# A minibinder for 5-formyltetrahydrofolate cyclo-ligase from Weissella ceti

Target sequence: MKTKAEIRENGLTYYANQTSEERATLMQFVVRQVTATNVWQNAEHIALTLSQSNELPTELLIQTALLQKKKVYLPRVAPNHQLKFIQIDETTQYEKHRFGMLEPIGDVLIDVTELDLIMVPGIAFSEQGDRVGFGGGYYDRFLAEHKEISTMGIAATELITVAPNWHVEPFDVSVDTIVRIGERHA

Starting binder sequence: MKFFKLDKERRIYLSKIREKYKGSSKSSIKKALQKAGDEYLSSGSKEEKKKYSQKVILLIYILNEVE

All structures and binding outcomes described here were predicted computationally, and none was measured.

## The faces of binder helices 2 and 3

The first variant combined Q34A, S53K and I60V. In the starting design, which served as the initial reference, Gln34 hydrogen-bonded to the target's Thr25 and the backbone of its Glu21. Binder Ser53 hydrogen-bonded to target Gln63, and binder Ile60 lay against target Gln28, Val31 and Arg32. The changes yielded a binder predicted to grip the target far less firmly, and it could not be placed reliably. Losing polar anchors and shortening a packing side chain may both have hurt, but no one change could be blamed.

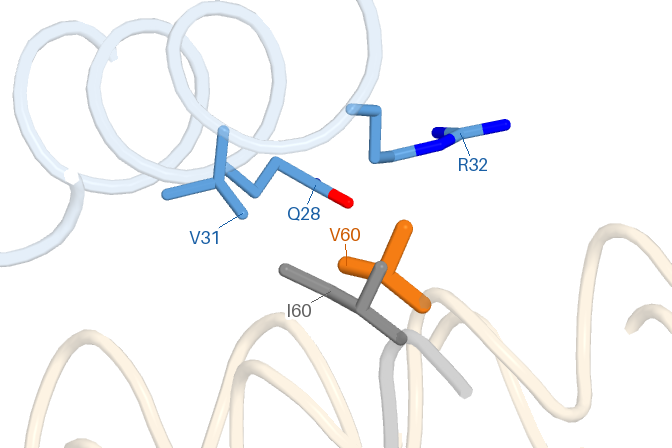
I60V near target Gln28, Val31 and Arg32, with the variant laid onto the earlier design's pose, the old side chain gray, the new one orange and the target's residues blue. The close-ups each come from a single predicted structure, whose polar contacts are dashed; a bond that most other predictions lack is treated as absent in the text.

L41Q replaced a helix 2 leucine that rested on the target's Arg23, Ala24 and Met27. Against the target, it made for a worse binder in the prediction, with no dependable pose. A polar amide was probably a poorer match here for the nonpolar surface of Ala24 and Met27.

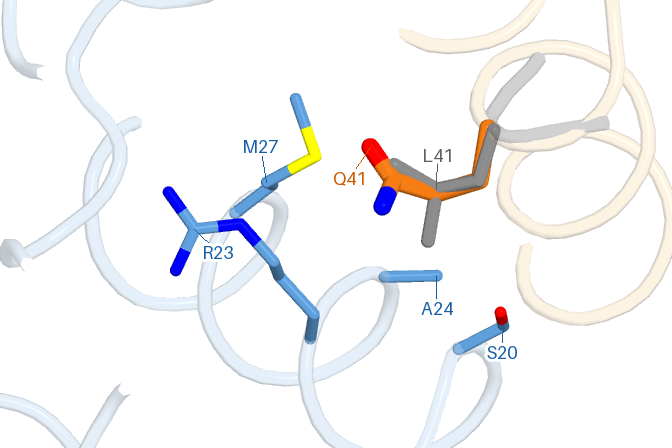
L41Q beside target Ser20, Arg23, Ala24 and Met27.

The next variant paired L33F, at a leucine touching target Gln28, with L41V, at the leucine covering target Arg23, Ala24 and Met27. Its predicted affinity was far lower than the reference's, and its position on the target was uncertain. Phenylalanine may have been too bulky, or valine too short and too unfavorable in a helix; the variant could not separate these possibilities.

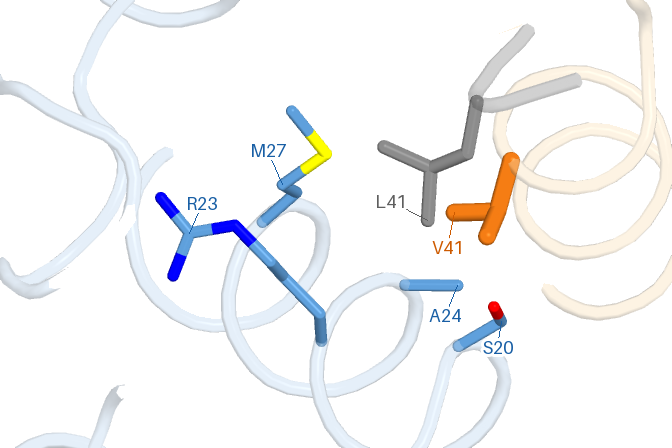
L41V beside target Ser20, Arg23, Ala24 and Met27.

S53V changed the helix 3 serine that hydrogen-bonded to target Gln63. Relative to the reference, it was expected to bind worse, and no trustworthy pose emerged. Valine cannot make that bond, though its branched shape may have mattered as much, since it can crowd a small site and suits helices poorly.

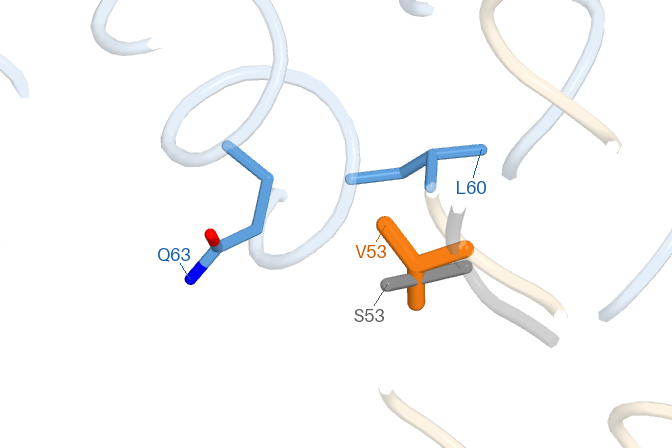
S53V beside target Leu60 and Gln63.

## The N-terminal loop

F4K changed a loop phenylalanine that had no consistent contact with the target. It yielded a binder predicted to hold the target far more firmly, and this became the reference. Lys4 made no consistent contact either, but binder Phe3 now leaned on target Leu67, while binder Lys5 left target Gln68. Replacing an unused hydrophobic ring may have let the loop settle differently, although the contacts did little to explain so large a gain.

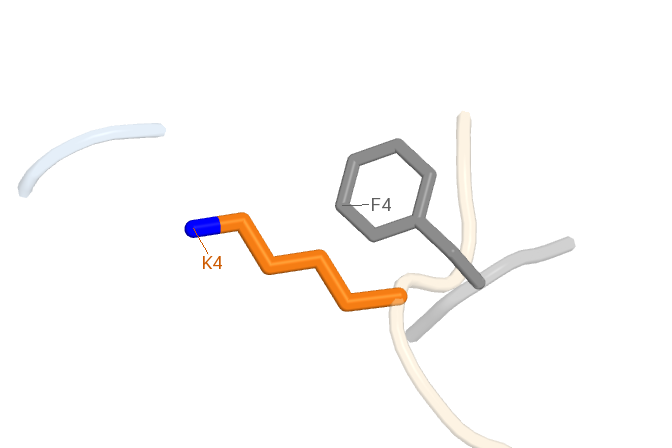
F4K, with no target residue close enough to be drawn.

## Helix contacts from target Ser20 to Arg32

L41Q was then made in this new background, where Leu41 still lay on target Arg23, Ala24 and Met27. It made for a worse predicted binder and was dropped. Gln41 kept touching the target's Ala24 and Met27 but no longer reached its Arg23. The likely cost was poorer coverage of the patch, with no hydrogen bond in return.

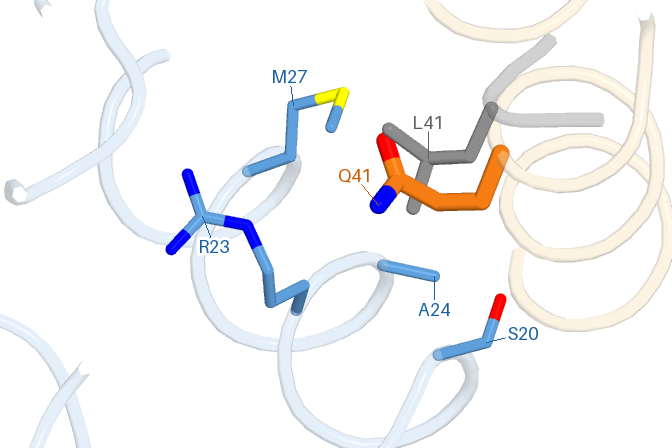
L41Q with target Ser20, Arg23, Ala24 and Met27.

L63I altered a helix 3 leucine that only grazed target Arg32. Computed affinity was lower than for the reference. Ile63 grazed the same residue, so the contacts offered no explanation; isoleucine's weaker preference for helices was one possibility.

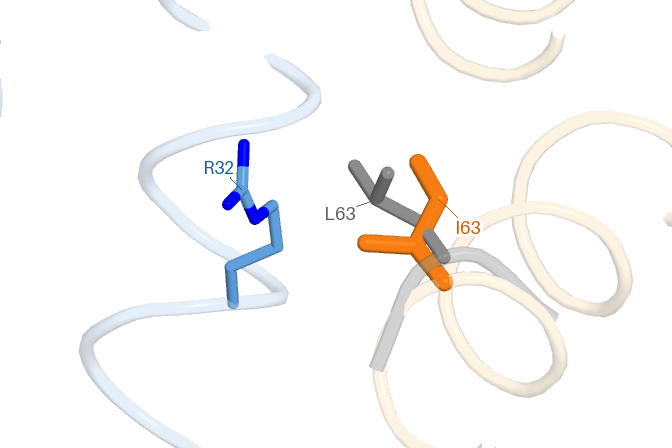
L63I near target Arg32.

G37A changed a helix 2 glycine that only brushed target Ala24 and Met27. The variant was expected to bind better and became the reference. The new methyl group sat against target Ala24, and binder Gln34 gained packing with target Thr25, though binder Ile60 lost touch with target Gln28. Alanine probably filled a small gap while steadying the helix.

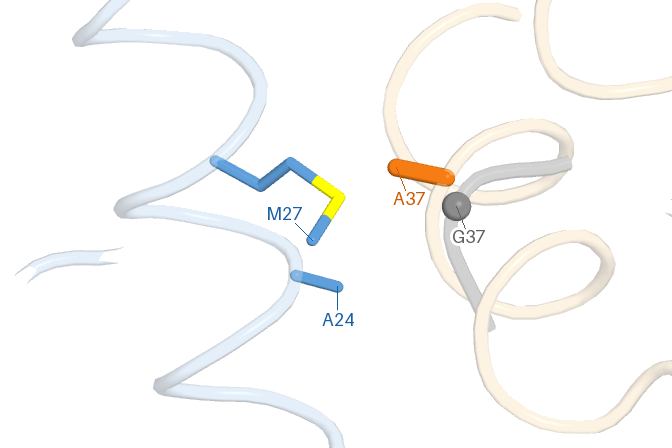
G37A facing target Ala24 and Met27.

F3L, K30E and D38M came together. Binder Phe3 had lain on target Leu67 and Gln68, binder Lys30 had been close to the like-charged target Arg32, and binder Asp38 had skimmed target Ser20, Glu21 and Ala24. The resulting binder was predicted to grip more firmly, and all three changes were carried forward.

Leu3 kept only the contact with target Leu67, Glu30 formed a salt bridge with target Arg32, and Met38 packed against target Glu21 and Ala24. Turning repulsion into attraction and replacing an acid near the target's Glu21 with a flexible nonpolar chain were both plausible gains, but neither was tested alone.

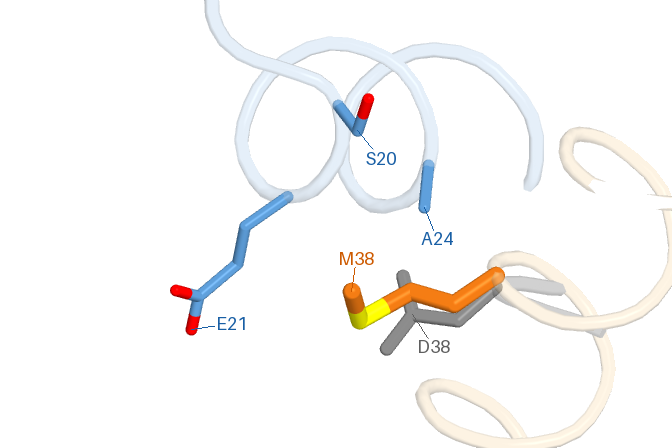
D38M beside target Ser20, Glu21 and Ala24.

## The interface rim and the helix 2 contact with Ala24

K5G and L58F changed a loop lysine that grazed target Lys69 and a helix 3 leucine with no lasting target contact. Together they made for a better predicted binder, which became the reference. Gly5 still only grazed target Lys69, Phe58 had no lasting contact, and binder Ser53 lost its hydrogen bond to target Gln63, suggesting that this bond was dispensable. The contacts did not account for the gain, which might have come from less positive charge near the target's Lys69 or from better packing within the binder.

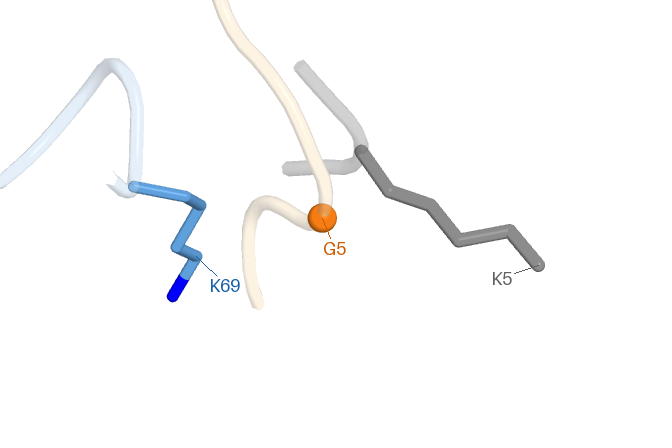
K5G near target Lys69.

L6R and A37Q replaced a loop leucine that brushed target Leu67 and the alanine resting on target Ala24. Predicted affinity was far lower than the reference's. Arg6 made no stable contact, while Gln37 touched target Ala24 and hydrogen-bonded to its backbone.

Binder Ser53 and Ile60 regained their contacts with target Gln63 and Gln28, but helix 2 lost its salt bridge to target Arg32, the Met38 contact with target Ala24 and the Leu41 contact with target Arg23. Binder Arg10 also came near the like-charged target Lys69. The larger glutamine may have wedged helix 2 away, though L6R could have contributed.

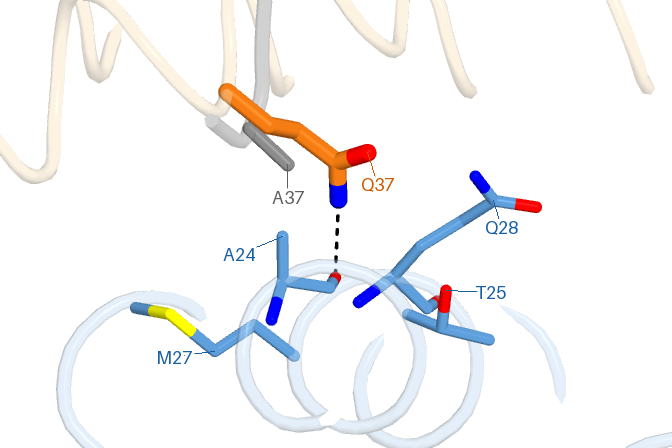
A37Q among target Ala24, Thr25, Met27 and Gln28.

M1R and A37P changed the terminal methionine, which lay on target Thr64, and the same alanine against target Ala24. This variant was expected to bind far worse than the reference. Arg1 formed a salt bridge with target Glu44, touched and hydrogen-bonded to target Gln68, and sat near the like-charged target Lys70. Pro37 still met target Ala24.

Binder Ser53 and Tyr61 gained hydrogen bonds to target Gln63 and Gln68, while binder Lys2 and Gln34 lost theirs to target Gln68 and Gln28. Proline may have distorted helix 2, and the relocated terminus may also have hurt.

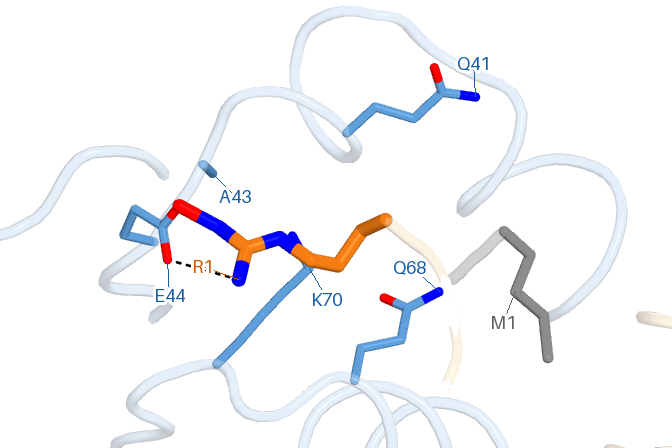
M1R with target Gln41, Ala43, Glu44, Gln68 and Lys70, with the old binder laid onto the new pose.

L41Q was made again, now with Ala37 and Met38 nearby and Leu41 still on target Arg23, Ala24 and Met27. It yielded a binder predicted to grip about as firmly as the reference, which was retained. Gln41 kept all of that packing and hydrogen-bonded to the backbone of target Ser20 and Ala24. Those bonds, absent in the previous L41Q pose, probably offset the cost of placing an amide in the interface.

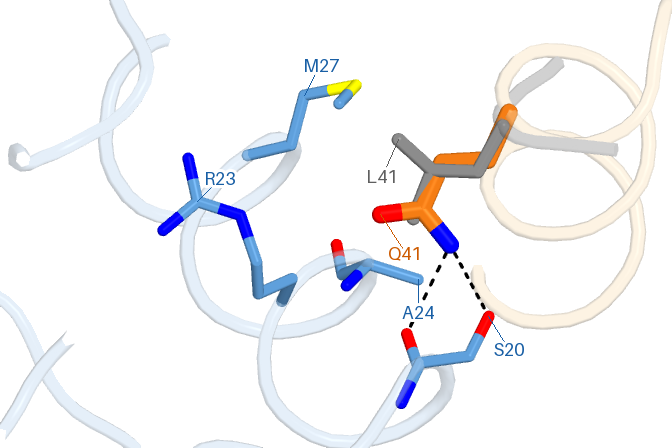
L41Q against target Ser20, Arg23, Ala24 and Met27.

L33V shortened the helix 2 leucine touching target Gln28. It made for an essentially unchanged binder in the prediction and was not kept. Val33 still reached target Gln28, while binder Ile60 and Leu63 gained packing with target Gln28 and Arg32, respectively. A smaller nonpolar side chain seemed sufficient here.

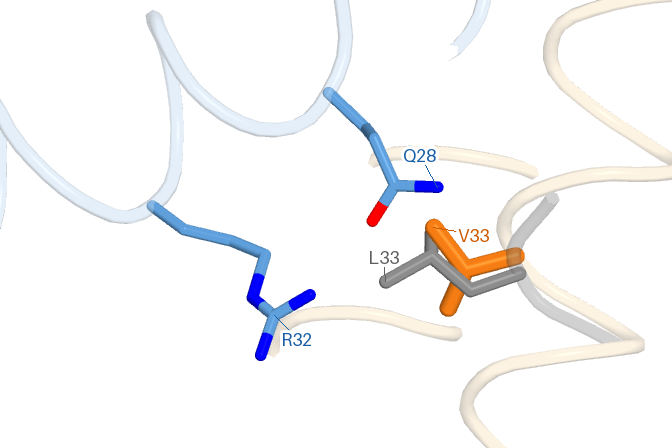
L33V near target Gln28 and Arg32.

## Helix 1 beside target Leu67 and Glu90

R10F replaced an arginine that lay along target Leu67 and formed a salt bridge with target Glu90. Modelled affinity was lower than for the reference. Phe10 kept the packing without the salt bridge. Binder Leu6 and Phe58 also met target Leu67, and binder Ser53 bonded to target Gln63, but binder Leu3 left target Leu67 and binder Lys2 lost its backbone hydrogen bond to target Gln68. The rigid ring may have displaced the N-terminal loop.

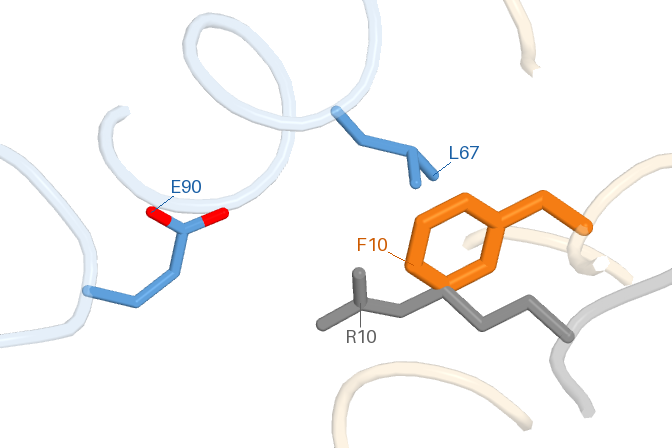
R10F with target Leu67 and Glu90.

R10Q changed the same arginine, with its contacts to target Leu67 and Glu90. It was expected to bind about the same as the reference and was not adopted. Gln10 only brushed target Leu67, while binder Leu6 and Phe58 moved against that residue and the loop kept its contacts. The salt bridge therefore appeared expendable, which pointed to loop displacement as the likelier problem with phenylalanine.

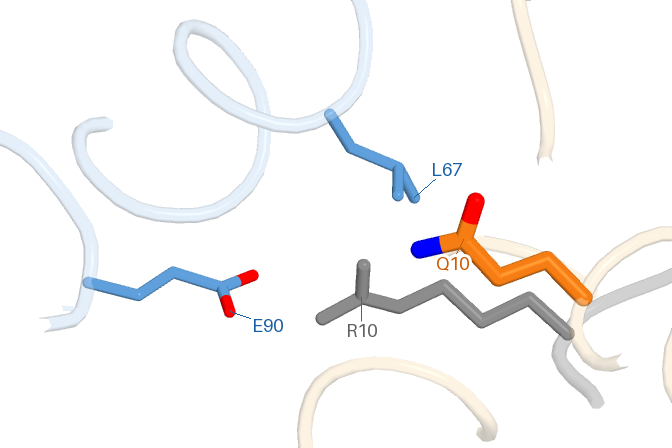
R10Q with target Leu67 and Glu90.

## What the target favors

The best design carried F3L, F4K, K5G, K30E, G37A, D38M and L58F. It was predicted to bind far better than the start, with a confidently modelled interface.

Final binder sequence: MKLKGLDKERRIYLSKIREKYKGSSKSSIEKALQKAAMEYLSSGSKEEKKKYSQKVIFLIYILNEVE

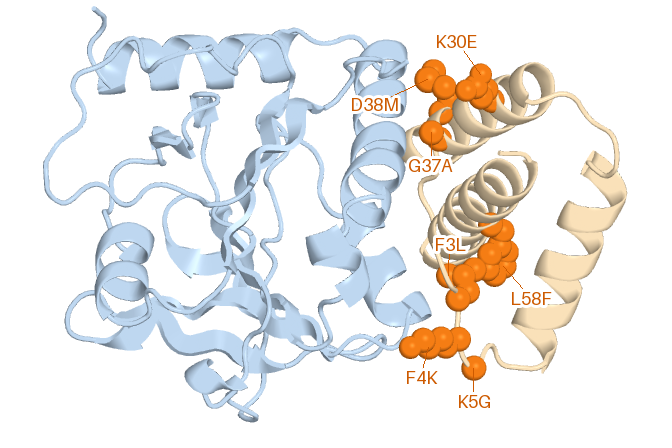
The whole final complex, with the target pale blue, the binder pale orange and the side chains that differ from the start as orange spheres.

The predictions favored close nonpolar coverage of target Ala24 and Met27 by helix 2, with a small alanine at binder position 37 and leucine at 41; glutamine matched that leucine only when it also made backbone hydrogen bonds. Methionine at 38 and an acid at 30, facing target Arg32, were favored as part of a group of changes. Binder Gln34 supplied hydrogen bonds to target Glu21, Thr25 and Gln28, and leucine or valine served at 33.

Binder Tyr40, Val56, Ile57 and Ile60, none changed in isolation, provided hydrophobic packing across target Met27, Val31, Leu60 and Leu67, with Tyr40 also hydrogen-bonding to target Glu59. At the rim, the predictions favored lysine over phenylalanine at binder position 4, a loop seated against target Leu67 and Gln68, and a flexible polar side chain at 10.

They disfavored phenylalanine at binder position 10 and the branched replacements valine at 53 and isoleucine at 63, and argued more tentatively against glutamine or proline at 37. New salt bridges or hydrogen bonds did not rescue predicted binding when established contacts were lost alongside them.